# A nanobody against Q12XB4: the interface, edit by edit

A glutamate on a helix of the target, UniProt Q12XB4, stood out at this site, with a tyrosine of the starting nanobody resting against it and a serine hydrogen-bonded to it. All structures and outcomes here were computed, and none was checked by experiment.

Target sequence: MLDFVGLGLFDEKDISLKGLEKIHNADKVYVEFYTSILMGTDLEKMEMLYKKKITVLSREDVEQHAEDWLVDAKDSNVVFLTGGDTMVSTTHVDLRLRAADMGIKTTLIHGASIASAICGLSGLQNYRFGKSVTIPHPYVSNRGVRVVSQTPYDTIKNNIEAGLHTAVFLDIDKDKGYMTVNQAMEILLEVEGKLGEGVMVDRLAVGIARAGSPSPVVKADYIEALRDYYLGGPLHIVVIPAELHFVEAEALVKLAGAPEGILENID

Starting binder sequence: EVQLVESGGGVVQPGGSLRLSCAASGFTVSSNYLYWYRQAAGIERELIASIYSYGSTYYVDSVKGRFTISRDNSENTMYLQMNSLRAEDTGLYYCARVEYTYDSEGYRRYYFDHWGQGTLVTVSS

Computed backbone of the complex, before any changes:
């Protein structure tokens, strides 16, 4: 039997009681760390709390060599751990299909996903979100030219025109680190300066830090002001609201410190 | 000790070009916000360009498209490339380091903590 268990948002304590029960009853426990990052934990902390040895699988182990470890689930209890919720923003449905072909029963033990957490933290309605996008770190080309991706700007513009909010993920790089909300606002304003289309002018944004932690930060302000707001340590994410319903605007003011003036423009 | 030393000023004809340098010591140019200001005779210093620690740049409207701010981390130096110079660009050009603290609400409050001595640019026919 193969149990997929979500680890939730932040640390080893975010696992459900059902997930922990599956781990305790498992003969083998596997984890992958390549689809998501749990900033509040590591393998040692997980093994200490769960009282189980956990084997880390690489992307290659999961995507190219899955049958080498899936076969254990024919005659024993195998748990596969993933950050967040197991099937959200992953290709792990392929593992379920492979297991079914091998006659292996699978179950899903859900964990909290960032996709739902940003809605709760901001007060924005989940069905009002459009296509998400990642802001990549700028880089210097082979010709010495600074390259800043225009794609996040265009995605935000298109969502706004459709009345849809944008979830904006922030790049992670070995050398450049975890992109902050401050840096993301700088990038969006830089692209606005080049294009001059007004998309980022007087535009509200929501900065979210450390979702799932004991002390998350949620701050809404206009992009120019949010550029200068300290949200603390990683991981950061941005939401760019489109047209707000009254309840959404009220939530941003009361829960995220948005300027009260946004309530005057609700229609 | 933090120091900023400007160089590269001179006399140039209208339409000409100059490159100003701001050599930094006592800190790393890539870790700070750096500004170029200019001061014409009898006028207060005015901001003309800035480069933020993450590399984003800002220009006032009067120099957009003509001036380019940049930095070279290996030389610990900031530059201002000035093209298509006009008579109104005449003045003393300063570089400055900008620092910030956080106010009680969590917003940055910027202040200038170090200035260079200035380098003179004269645009005349």
């Amino acid at each position: 039997m193969l149990d997929f268990v979500g680890l939730g948002l932040f640390d080893e304590k975010d696992i459900s009681l059902k997930g922990l029960e599956k781990i305790h009853n498992a003969d083998k426990v596997y984890v992958e760390f390549y689809t998501s990052i749990l900033m509040g934990t590591d393998l040692e902390k997980m093994e200490m709390l769960y009282k189980k040895k956990i084997t880390v699988l690489s992307r290659e182990d999961v995507e190219q060599h899955a049958e080498d470890w899936l076969v254990d689930a024919k005659d024993s209890n195998v748990v596969f751990l993933t950050g967040g919720d197991t099937m959200v923003s992953t290709t792990h449905v392929d593992l379920r299909l492979r297991a079914a072909d091998m006659g292996i029963k699978t179950t899903l033990i859900h964990g909290a996903s960032i996709a739902s957490a940003i809605c709760g933290l901001s007060g924005l309605q989940n069905y009002r979100f459009g296509k998400s996008v990642t802001i990549p770190h700028p880089y210097v080309s082979n010709r010495g030219v600074r390259v800043v991706s225009q794609t996040p700007y265009d995605t935000i513009k298109n969502n706004i025109e459709a009345g849809l909010h944008t979830a904006v993920f922030l790049d992670i790089d070995k050398d450049k680190g975890y992109m902050t909300v401050n840096q993301a606002m700088e990038i969006l304003l830089e692209v606005e300066g080049k294009l001059g289309e007004g998309v980022m002018v007087d535009r509200l944004a929501v900065g979210i830090a450390r979702a799932g932690s004991p002390s998350p930060v949620v701050k809404a302000d206009y992009i120019e002001a949010l550029r200068d707001y300290y949200l603390g340590g990683p991981l950061h994410i941005v939401v760019i609201p489109a047209e707000l319903h009254f309840v959404e605007a009220e939530a941003l003011v009361k829960l995220a410190g948005a300027p009260e003036g946004i309530l005057e423009n609700i229609d | 000790e933090v120091q900023l030393v400007e160089s590269g000023g001179g006399v140039v004809q209208p339409g000409g070009s100059l490159r100003l340098s701001c050599a930094a010591s006592g800190f790393t140019v890539s870790s700070n916000y750096l500004y170029w200001y200019r001061q014409a005779a009898g006028i207060e210093r005015e901001l003309i360009a800035s480069i933020y620690s993450y590399g984003s740049t800002y220009y006032v409207d009067s120099v957009k498209g003509r001036f380019t701010i940049s930095r070279d981390n290996s030389e610990n130096t900031m530059y201002l490339q000035m093209n298509s110079l006009r008579a109104e660009d005449t003045g003393l050009y300063y570089c400055a380091r900008v620092e910030y603290t956080y106010d009680s609400e969590g917003y940055r409050r910027y202040y200038f903590d170090h200035w260079g001595q200035g380098t003179l640019v004269t645009v005349s026919s």

Numbering runs sequentially along each chain, without an antibody scheme. A script chose the edits, applying each round to the incumbent, the best binder so far.

## The starting interface

That glutamate was target E186, met by Y52 and S56 of the binder's CDR2. Binder Y54 hydrogen-bonded to target H137 and lay against P138, Q183 and I187.

In CDR3, binder G106 and R108 paired backbone to backbone with target Y230 and D228, respectively, while binder Y102 leaned on Y230. Binder Y107 hydrogen-bonded to target K219 and D221 and nestled against A225 and Y229.

## CDR3 beside target D228 and Y229

Round 1 tried Y to N at position 110, and the predicted consequence for complex formation was a loss. Binder Y110 had covered target D228 and hydrogen-bonded to it, whereas the variant could not be placed reliably. Asparagine was probably too short to do both jobs.

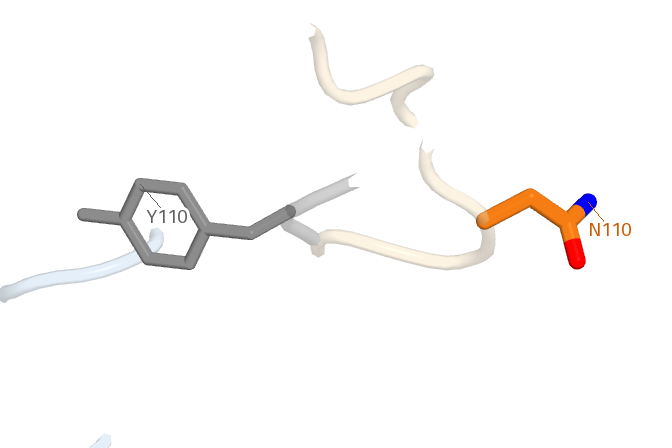
Y to N at position 110, with the old binder overlaid on the new pose, the old side chain gray and the new orange; target residues, blue in close-ups, were too distant to draw. Each close-up shows one of several predicted models, with close polar atoms joined by dashes; the text follows the consensus of the predictions, so the two can differ.

In round 2, introducing E to K at position 99 and E to S at position 105 raised predicted affinity greatly, giving a new incumbent. Before and after, position 99 had no stable target contact and position 105 only grazed target Y229. New contacts appeared in CDR2: the binder's G55 backbone hydrogen-bonded to target R146, and binder Y58 bonded to the target's E186 backbone and lay against L189. Shedding negative charge may have suited this acidic site, though neither edit was tested alone.

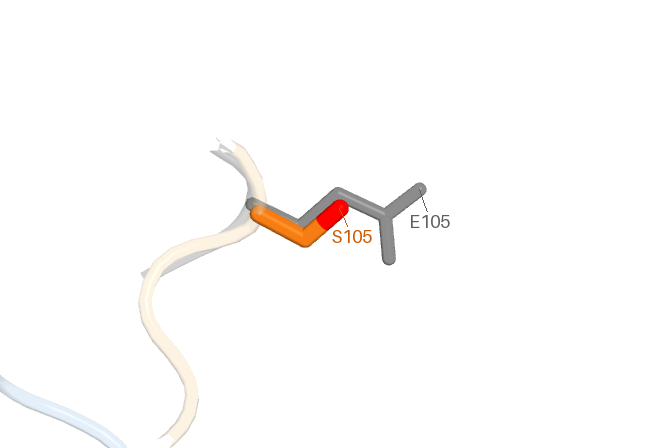
E to S at position 105, with no target residue near enough to draw.

## CDR1, CDR2 and the flanks of CDR3

In round 3, under S to D at position 31 and S to T at position 56, modelled binding was roughly preserved, and the incumbent stayed. Position 31, in CDR1, had no lasting contact either way. Binder S56 had hydrogen-bonded to target E186 and E190; threonine kept the E186 bond and, with its extra methyl, fitted against E186, I187 and E190. Binder T57 gained a backbone bond to target E190 while binder Y52 left target R227, so the changes may have cancelled.

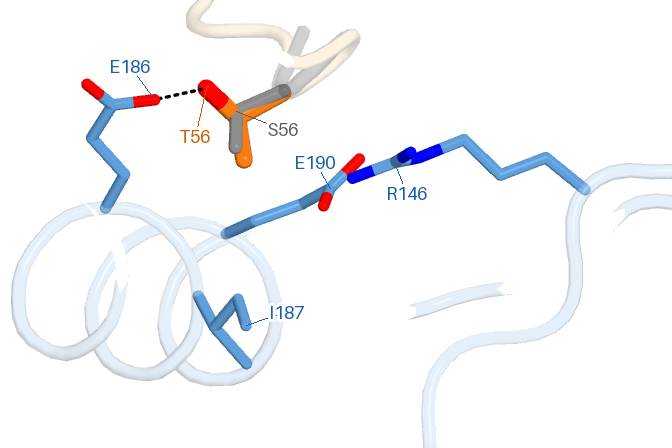
S to T at position 56, with target R146, E186, I187 and E190.

In round 4, K to T at position 99 with R to T at position 109 seemed unfavorable to predicted binding and was dropped. Neither CDR3 position held the target before or after. Binder Y33 and K64 gained hydrogen bonds to target E186 and the G193 backbone, respectively, but binder Y52 lost target R227. Removing positive charge plausibly weakened longer-range attraction.

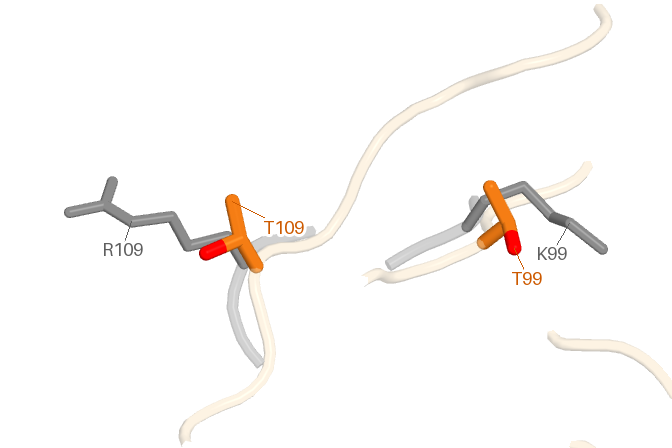
K to T at position 99 and R to T at position 109, with no target residue in drawing range.

Round 5 combined S to Y at position 31, Y to S at position 100 and H to S at position 114, a strongly affinity-reducing change in the prediction. None of the original residues had steadily touched the target, yet the variant had no dependable placement and was discarded. The contacts did not explain this; altered loop shape was one possibility.

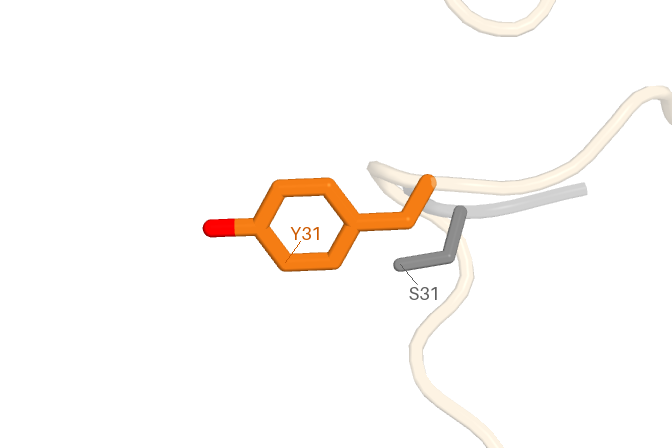
S to Y at position 31, with no target residue close enough to show.

In round 6, S to D at position 31 and K to E at position 99 were expected to lower affinity sharply, and the incumbent stood. Both positions remained without stable contacts, although binder Y33 gained a hydrogen bond to target E186. Since D31 had been tolerated in round 3, charge reversal at position 99 was the likelier cause.

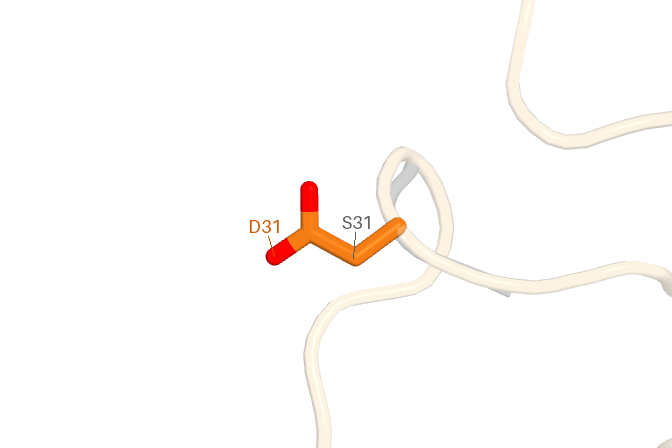
S to D at position 31, with no target residue near enough to draw.

## Around target E190, R227 and Y229

Round 7 tried S to Y at position 50 and T to H at position 57, and the computed result was a gain in binding that made this the incumbent. Binder Y50 brushed target R227, where serine had made no lasting contact. Binder H57 skimmed target R146 as well as E190, which threonine had already grazed. Binder Y54 and S56 settled against target E186, although S56 lost its bond to E190. The larger rings may have seated CDR2 more snugly.

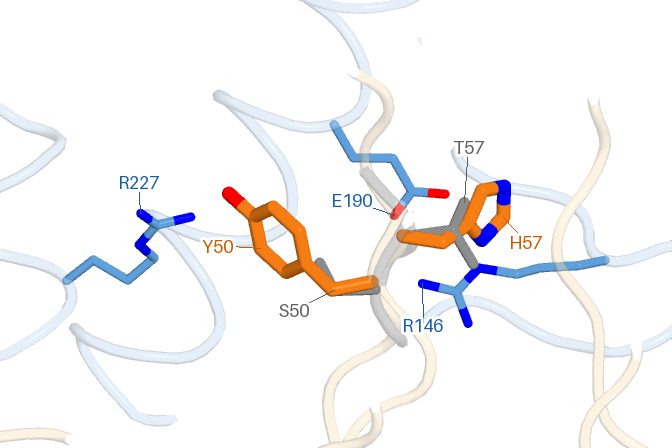
T to H at position 57 and S to Y at position 50, with target R146, E190 and R227.

In round 8, introducing Y to S at position 50, S to T at position 56 and H to T at position 57 lowered predicted affinity, so none was kept. Binder T56 added contact with target I187 and E190, and binder T57 hydrogen-bonded to E190 through backbone and side chain. However, binder positions 50 and 52 lost target R227, and binder Y54 came off target E186. The new bonds apparently did not repay the lost aromatic packing.

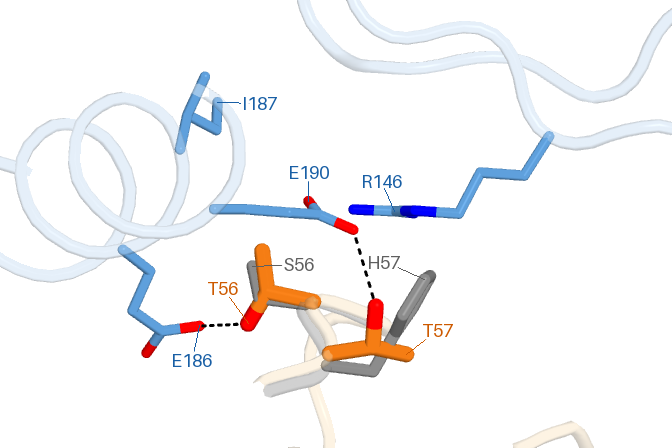
S to T at position 56 and H to T at position 57, with target R146, E186, I187 and E190.

In round 9, under S to M at position 105, modelled binding was impaired, and serine stayed. Either residue only grazed target Y229, but binder Y52 lost its packing with target R227, as did binder Y54 and S56 with target E186. A long side chain here may have shifted the whole binder, consistent with round 2.

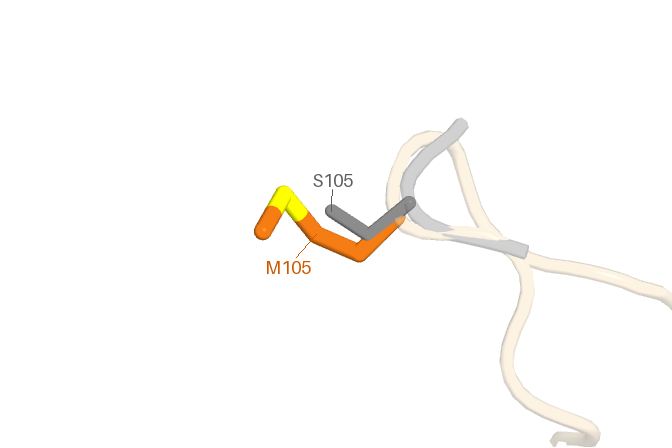
S to M at position 105, with no target residue in drawing range.

In round 10, Y to S at position 50, H to T at position 57 and Y to W at position 58 appeared highly unfavorable to predicted binding and were discarded. Binder Y58 had bonded to the target's E186 backbone and rested on L189 and E190; tryptophan held none of these. Light contacts with target R227 and R146 also vanished, and binder Y54 left E186. Round 8 shared both reversions and suffered less, suggesting that tryptophan was too bulky here.

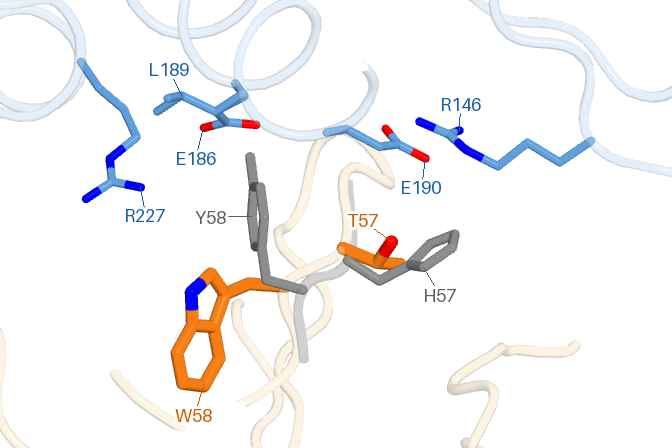
Y to W at position 58 and H to T at position 57, with target R146, E186, L189, E190 and R227.

## Across the CDRs

Round 11 combined S to D at position 31, N to Y at position 32, S to T at position 56, Y to F at position 58 and K to R at position 99. The set was predicted to be slightly affinity-enhancing and became the incumbent. Binder T56 kept the bond to target E186 and added packing with I187 and E190. Binder F58 gave up tyrosine's hydrogen bond but lay across target E186, L189 and E190. The other edited positions still lacked stable contacts. Broader packing may have helped, though no edit was isolated.

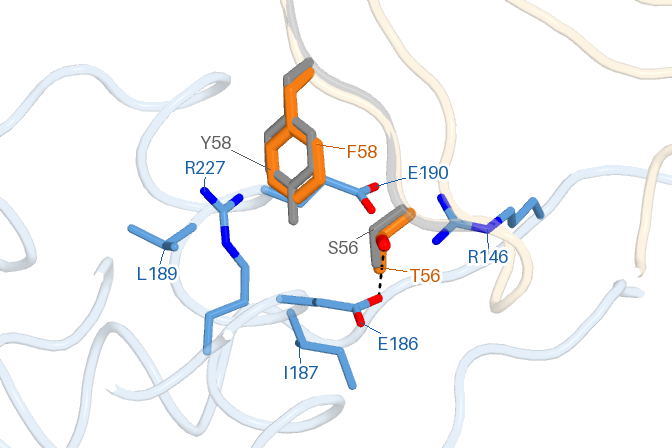
S to T at position 56 and Y to F at position 58, with target R146, E186, I187, L189, E190 and R227.

In round 12, Y to F at position 50, R to K at position 99 and Y to H at position 111 were expected to lower affinity greatly and were rejected. Of these binder residues, only Y50 had shown even a light contact, with target R227. The variant could not be positioned with confidence, so contacts offered little explanation.

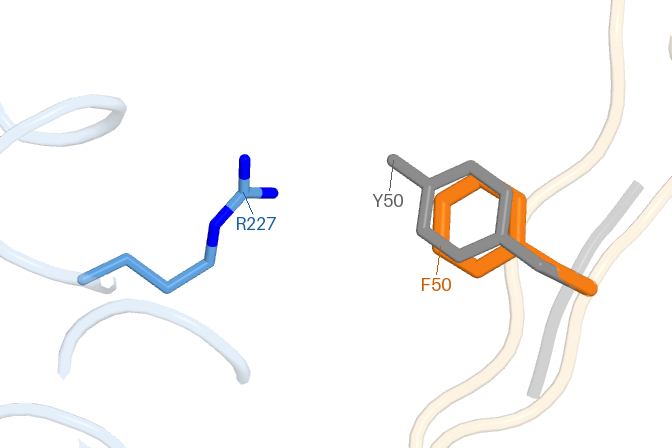
Y to F at position 50, with target R227.

Round 13 tried R to K at position 109 and Y to H at position 111, with essentially no predicted difference to complex formation. The incumbent remained. Neither position engaged the target before or after, and lysine conserved the charge, which may explain the tolerance.

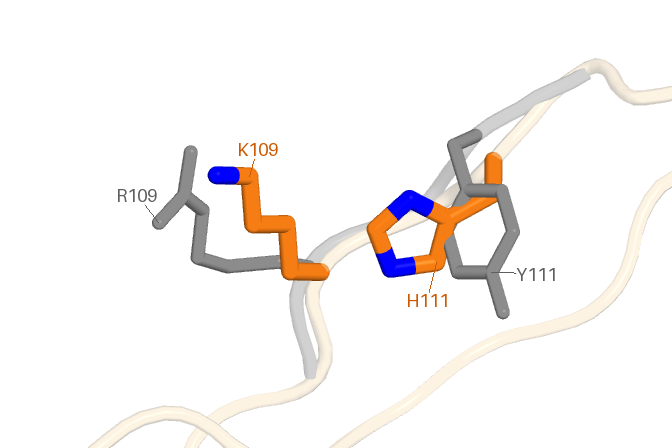
R to K at position 109 and Y to H at position 111, with no target residue close enough to show.

In round 14, introducing H to T at position 57, R to K at position 99 and Y to H at position 111 kept predicted affinity about level, leaving the incumbent in place. Binder T57 traded histidine's glancing contacts with target R146 and E190 for hydrogen bonds to E190, while positions 99 and 111 stayed unengaged. Tolerance of K99 and H111 here cast suspicion on F50 in round 12, at least in that combination.

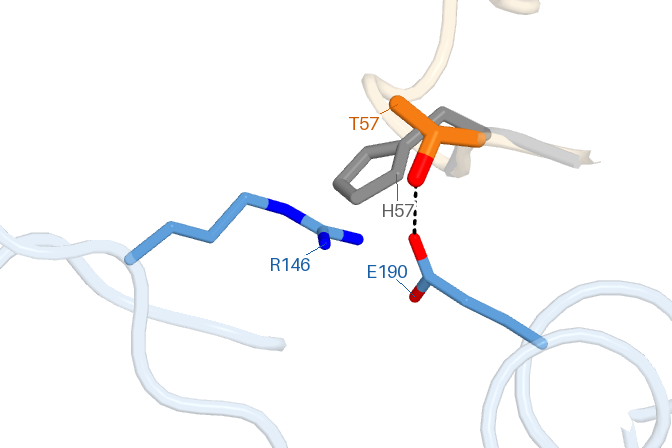
H to T at position 57, with target R146 and E190.

## The whole interface

The best design came from round 11. It had a confidently modelled interface and was predicted to bind far better than the start, carrying D31, Y32, Y50, T56, H57, F58, R99 and S105.

Final binder sequence: EVQLVESGGGVVQPGGSLRLSCAASGFTVSDYYLYWYRQAAGIERELIAYIYSYGTHFYVDSVKGRFTISRDNSENTMYLQMNSLRAEDTGLYYCARVRYTYDSSGYRRYYFDHWGQGTLVTVSS

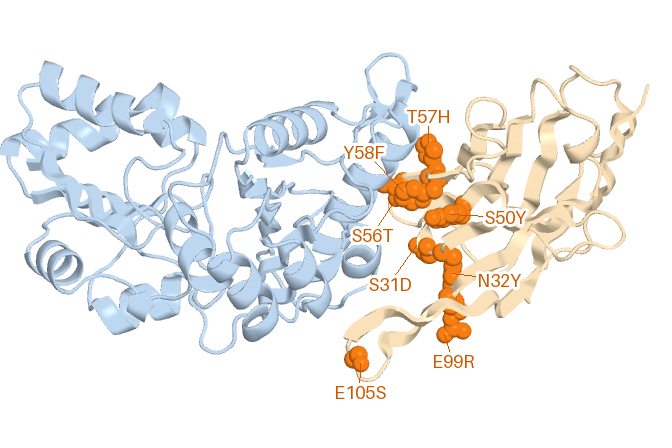
The whole final complex, target pale blue and binder pale orange, with side chains that differ from the start as orange spheres.

The predictions favored a CDR2 gathered around target E186: aromatic rings at binder positions 52 and 54, the G55 backbone bonded to target R146, a small hydroxyl residue at 56, and Y or F at 58. Binder Y50 and H57 were favored as a pair, though T57 was later tolerated. CDR3 contributed backbone pairing through G106 and R108, with tyrosines at 102, 107 and 110; of these, only 110 was edited.

Outside the main contacts, the predictions favored K or R at binder positions 99 and 109 and a small residue at 105. They disfavored N110 and M105 and, on evidence from combined edits, E99, W58, F50 and the joint replacement of S31, Y100 and H114. Extra hydrogen bonds did not reliably improve predicted binding when aromatic packing was lost.